Mutating an antibody Fv against a Rhizobium thioesterase

The target is a thioesterase from an unclassified Rhizobium, possibly just one domain of it.

Target sequence: MGHMNVQYYVAAFDQAMWHLVHALGYRTEWQKERGEGWADVQHNVSFSKELAVGSLFYVESAVSNIGGKSLTSFHRLYNINGELSASNEIKSVYFDLVERKGLVLPDEIRLNAEKHLEHKKLPGN

Starting Fv, numbered sequentially along each chain: VH: EVQLQQSGPELEKPGASVKISCKASGYSSDLAFFNWVKQSNGKSLEWIGNIFPDDDFDSYNQKFKGRATLTVDKSSSTAYMQLKSLTSEDSAVYYCARDYEGEDDLAYWGQGTTLTVSS VL: DIQMTQSPASLSASVGETVTITCRASKNILYFLAWYQQKQGKSPQLLVYNANSLAEGVPSRFSGSGSGTQFSLKINSLQPEDFGSYYCQHVVQPPYTFGGGTKLEIK

This is the structural model for those sequences.
Amino acid sequence: MGHMNVQYYVAAFDQAMWHLVHALGYRTEWQKERGEGWADVQHNVSFSKELAVGSLFYVESAVSNIGGKSLTSFHRLYNINGELSASNEIKSVYFDLVERKGLVLPDEIRLNAEKHLEHKKLPGN
Amino acid sequence: EVQLQQSGPELEKPGASVKISCKASGYSSDLAFFNWVKQSNGKSLEWIGNIFPDDDFDSYNQKFKGRATLTVDKSSSTAYMQLKSLTSEDSAVYYCARDYEGEDDLAYWGQGTTLTVSS
Amino acid sequence: DIQMTQSPASLSASVGETVTITCRASKNILYFLAWYQQKQGKSPQLLVYNANSLAEGVPSRFSGSGSGTQFSLKINSLQPEDFGSYYCQHVVQPPYTFGGGTKLEIK
């Protein structure tokens, strides 16, 4: 198999999402201390170009929409030549891990998301 | 356990509109979409679209865009699908379905609503 | 749109046999594939999600496999209650299209 395994694409986007929410002010400690977390409720994945196994890549992430309890984020995975390999639009809900229901975005996260809100823009597209 | 109860059978004429309801009861998650699926001739399944109760997360199959409108009344946990400009090809069983907490799979299904469109 | 090609369209088998149903996606759908069972006159029911995870209450004689574009549902040691129709569906991006279905009949 000369291309990146399906599970590695999923892992890359998952990690990118965690990096994004932490950049917005979310702390992993809140899972244990407050019972608050994120649930991805929808993925919209597109593939453009396959990566070879062991290739270097990077992911660029942005917030594309902000709801009352939710974020929509857009993640683009590139090879080292700057060519788009895959993209994923993720719809995520902030939620109570104990009661398992949606929570209004904390004010700090909303404010930071507003600062990072960008229109979709793909290199070379 | 989530239960989905749909409105009863509908008989309509070509050119009319219909609105089918789907009431969710039991444990209902804020993390779930209402989905609508058409089944023709007891065989073919077609995804019509989905809607998220709280935010503007809705999507439509292009085939139904402009004719189907999905709405949710969150206070009653009831989803609605309106289908306009009916033709005989709209005669089918229509299902509502819900996913389970962040999964896009259709874990819970209503009993179906039979729509008959005839002159 | 991503097309889902399901085969066979119909299948006859005896109780106790093992059968495999396949589903091919026209584009990479990773592992975002579900399988449903529909018995005559009933609503569809979820059997498998994420390609290989069994839904609650589904017997272990059912198993799903595959990723990318090729997927299979295997039913070991068929039981009388397993006869009916089976559908795959991708859920990677809207529209979430279904396969054409497989009718599993008693031989």

Every structure and binding outcome here is computed, and none is measured.

1. The model output for VH D30T with VH D55S is greatly impaired binding. In the starting design, VH D30 lies against target K101 and hydrogen-bonds to the G102 backbone, while VH D55 hydrogen-bonds to target S70 and the G68 backbone. The variant has no reliable pose. Losing these carboxylates near a lysine-rich surface is a plausible cause, but the two effects can't be separated.

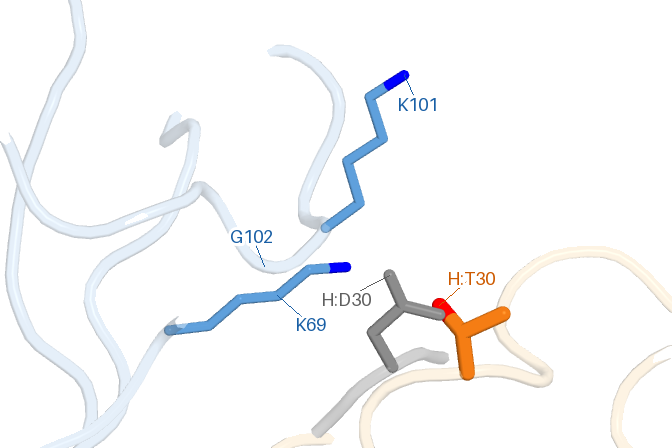
VH D30T laid onto the starting pose near target K69, K101 and G102, with the old side chain gray, the new one orange and the target blue. Here and below, any dashes link polar atoms that lie close in one sampled model; the text follows the consensus of the predictions, so the two can differ.

2. Relative to the starting design, VH F57E is predicted to strengthen the association greatly. The phenylalanine in CDR-H2 rested on target V41, S70 and K91. The glutamate forms a salt bridge with K91 and a hydrogen bond to T72. Pairing that lysine's charge apparently outweighs both the nearby negative charge of target E89 and the loss of the VH D54 salt bridge to target K69. This becomes the current lead.

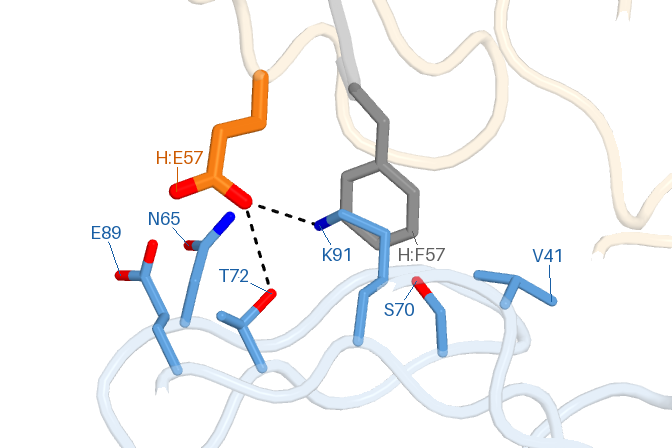
VH F57E among target V41, S70, T72, E89 and K91.

3. The thing to know about VH L31V with VL P94L is that it strengthens the predicted interaction. VH L31 covered target A39, V41, V93 and F95, whereas the smaller valine keeps V93 and meets K69 and G102. In CDR-L3, leucine still touches target N44 and adds a hydrogen bond through its own backbone, perhaps because it has the amide hydrogen that proline lacks. Either could be responsible, and both are carried forward.

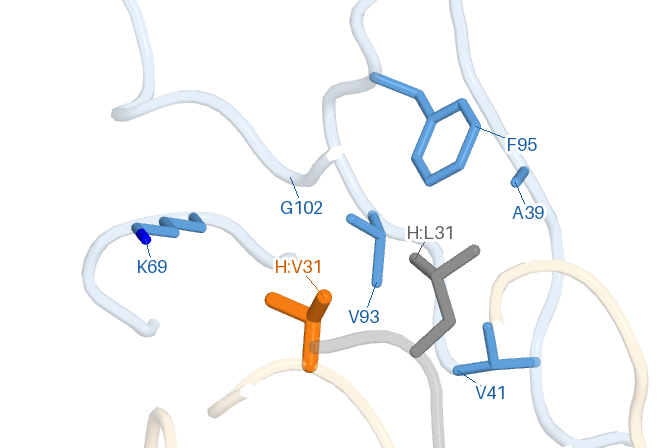
VH L31V with target A39, V41, K69, V93, F95 and G102.

4. Within the binder, the VH D54Q and VL Y96V changes decrease predicted affinity. In the current lead, VH D54 nestles against the target's G67–K69 loop, hydrogen-bonding to the backbone of G68, K69 and S70 and to the S70 side chain. The longer, neutral glutamine only leans on K69. Valine at VL 96 also gives up the tyrosine's hydrogen bond to the target H43 backbone. Both are dropped.

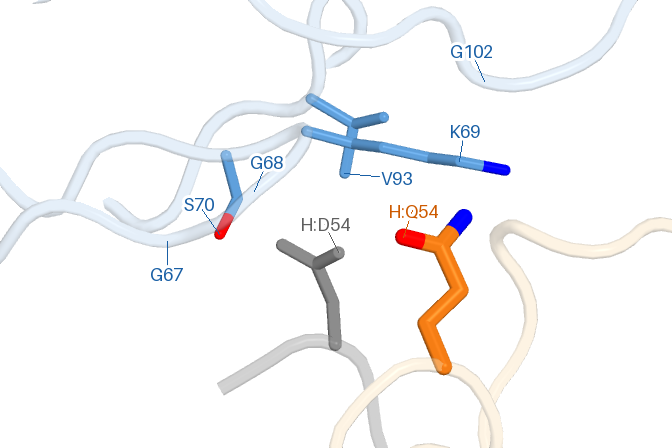
VH D54Q beside target G67, G68, K69 and S70.

5. For VH Y27E with VH F52Q, the model gives much weaker binding. VH Y27 only grazes target R100 and K101, but VH F52 sits against V41, S70 and K91. No dependable pose emerges for the variant. I suspect the swap of a well-packed ring for a polar amide at VH 52, though it isn't tested alone.

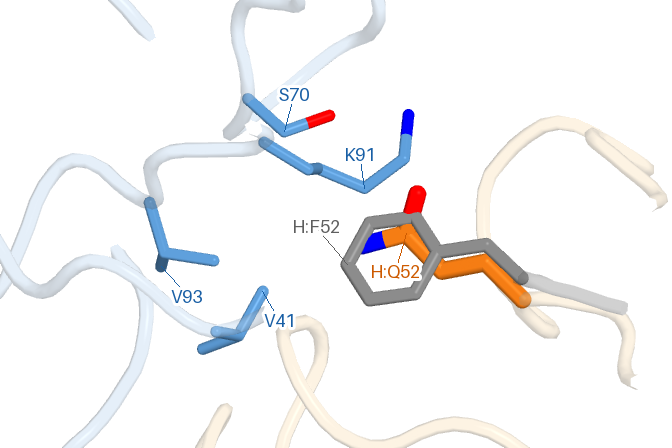
VH F52Q laid onto the current lead's pose near target V41, S70, K91 and V93.

6. Relative to the current lead, VH D55L with VL Y96Q hardly alters the predicted association. VH D55 now hydrogen-bonds to target N65 and pairs with K91. Leucine loses the salt bridge but bonds to N65 through its backbone and lies against N65, I66, S70, L71 and K91, so packing may make up for charge. Glutamine at VL 96 loses the bond to target H43 and just brushes Q42. Neither is kept.

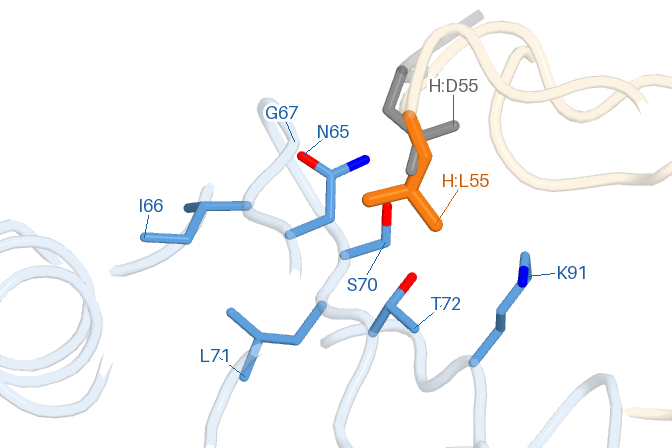
VH D55L against target N65, I66, S70, L71 and K91.

7. The thing to know about VH D30N with VH D55S is that it sharply weakens the predicted interaction. The mutations remove the salt bridges from VH D30 to target K69 and from VH D55 to target K91, and the model finds no convincing pose. Serine may offer neither aspartate's charge nor leucine's packing at VH 55. However, both variants containing it also change VH D30, so the blame stays shared.

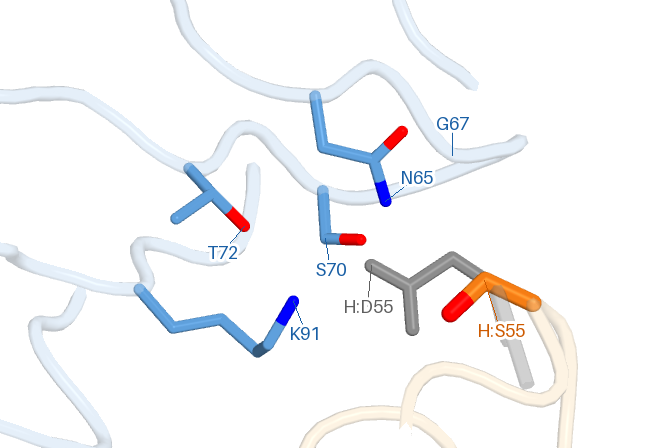
VH D55S laid onto the current lead's pose near target N65, S70, T72 and K91.

8. The VH D54Y and VL L94I changes greatly decrease the binder's computed affinity. Tyrosine touches target G68 and K69 but makes none of the aspartate's hydrogen bonds. As with glutamine, a larger side chain seems a poor match for this loop. Isoleucine at VL 94, branched closer to the backbone, loses the hydrogen bond to target N44 and most of the contact with it.

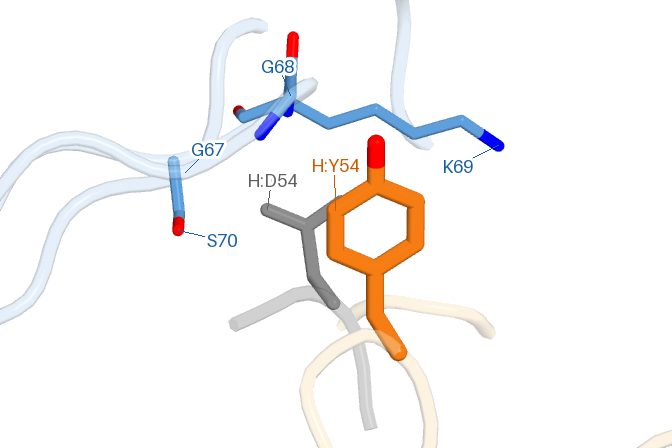
VH D54Y at target G67, G68, K69 and S70.

9. The model output for VH F33S with VH D54H is severely impaired binding. Serine removes a ring that covers target V41, Q42 and K91, while histidine replaces the carboxylate that holds the loop. There is no trustworthy pose to inspect. Every replacement of VH D54 has fared worse, although each came with a second mutation.

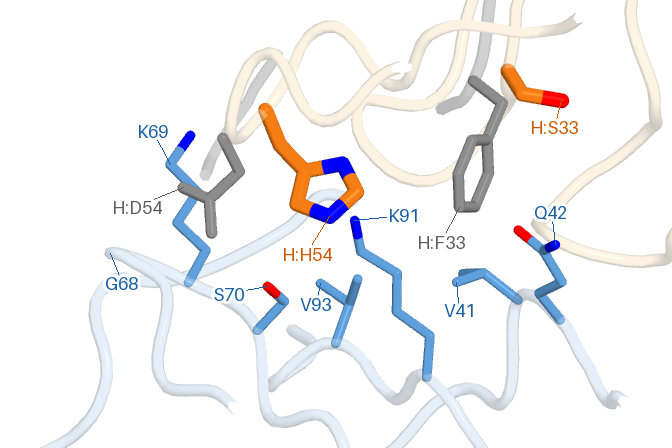
VH D54H and VH F33S with target V41, Q42, G68, K69, S70 and K91.

10. Against the current lead, VH Y27A with VL N28S leaves the predicted association about the same. Alanine loses the tyrosine's faint contact with target R100 and K101, and serine skims target V6 and F47 just as asparagine did. Both positions look peripheral, which points further toward VH F52Q as the trouble in variant 5. The current lead stands.

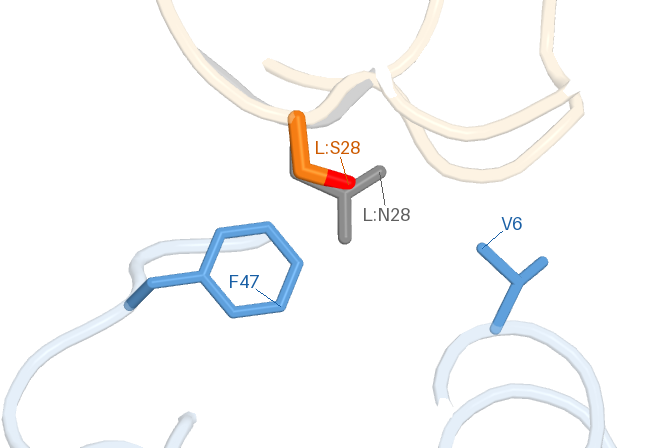
VL N28S near target V6 and F47.

11. What matters about VH D105Q with VL V91L is that it strengthens the modelled interaction. Neither residue at VH 105 holds a contact with the target, and both residues at VL 91 only graze target H43. VL Y96 does gain packing on target Q42, but the contacts don't really explain the improvement. Both mutations join the current lead.

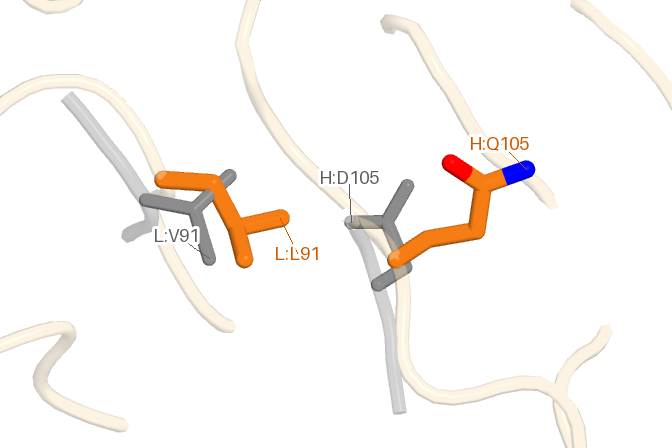
VL V91L and VH D105Q, with no target residue close enough to be drawn.

12. Within the binder, VH G102Y with VL N28A makes little difference to predicted affinity. Glycine in CDR-H3 scarcely reached target A39–V41, whereas tyrosine lies against A39, F95 and R100. Meanwhile VL 28 shifts from target F47 to V6, VL L30 trades V6 and F47 for Q7, and VL Y31 loses V10. Gains in VH may cancel losses in VL, and neither mutation is kept.

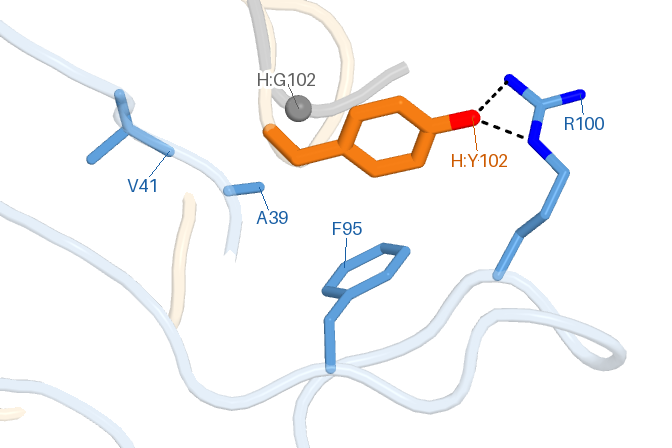
VH G102Y with target A39, V41, F95 and R100.

13. For VL V92I with VL Y96L, the model gives essentially unaltered binding. Isoleucine keeps the backbone-to-backbone hydrogen bond with target V45 and extends its packing to F47. Leucine at VL 96 loses the tyrosine's contacts with target Q42 and H43. That position has now been replaced twice without net cost, which suggests VH D54Q did most of the harm in variant 4. The current lead is unchanged.

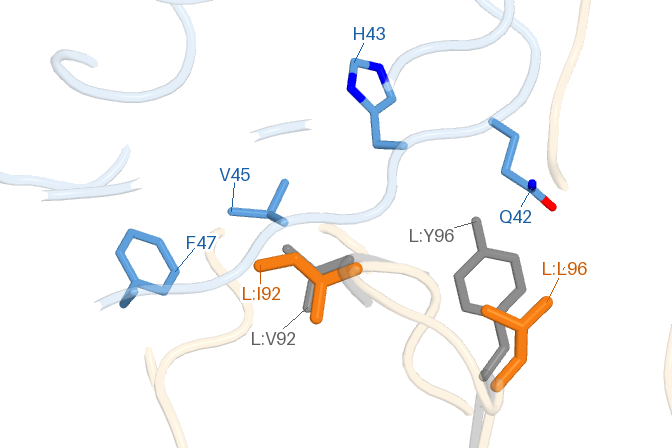
VL V92I and VL Y96L along target Q42, H43, V45 and F47.

14. Relative to the current lead, VH Y100R with VH D104A is predicted to strengthen the association. VH 100 has no lasting target contact before or after. Alanine at VH 104 rests on target V41 as aspartate did, and a nonpolar side chain probably suits that neighbor better. VH E101 also gains contact with target F95, and VH E57 no longer sits close to target E89. The credit can't be divided, and both mutations are kept.

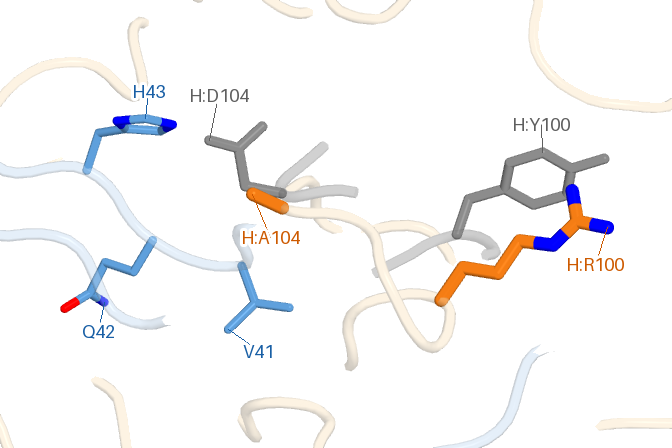
VH D104A and VH Y100R near target V41, Q42 and H43.

The best design is variant 14, with a confidently modelled interface and far better predicted binding than the start. It carries VH L31V, F57E, Y100R, D104A and D105Q, plus VL V91L and P94L.

Its sequence: VH: EVQLQQSGPELEKPGASVKISCKASGYSSDVAFFNWVKQSNGKSLEWIGNIFPDDDEDSYNQKFKGRATLTVDKSSSTAYMQLKSLTSEDSAVYYCARDREGEAQLAYWGQGTTLTVSS VL: DIQMTQSPASLSASVGETVTITCRASKNILYFLAWYQQKQGKSPQLLVYNANSLAEGVPSRFSGSGSGTQFSLKINSLQPEDFGSYYCQHLVQLPYTFGGGTKLEIK

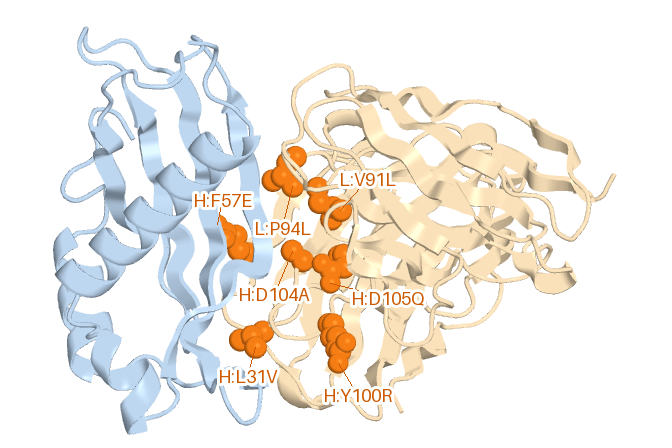
The final complex, with the target pale blue, the binder pale orange and the side chains that differ from the start shown as orange spheres.

For this target, the predictions favor acidic side chains facing its lysines: VH D30 at target K69, and VH D55 and E57 at target K91. Glutamate at VH 57 is the only gain shown by a lone mutation, and leucine looks like a workable alternative at VH 55. The target's G67–S70 stretch appears to want a short hydrogen-bond acceptor, as VH D54 provides.

Around target V41 and V93, the favored designs have aromatic rings at VH 33 and 52 and small nonpolar residues at VH 31 and 104. On the VL side, they bond to the target's N44–V45 strand through the backbones of V92 and L94, while L30 and Y31 cover the helix at target V6 and V10. VH 27, VL 28 and VL 96 seem more forgiving.

The predictions argue against larger residues at VH 54, polar replacements for either phenylalanine, and changing VH D30 together with serine at VH 55, though all of that evidence comes from paired mutations.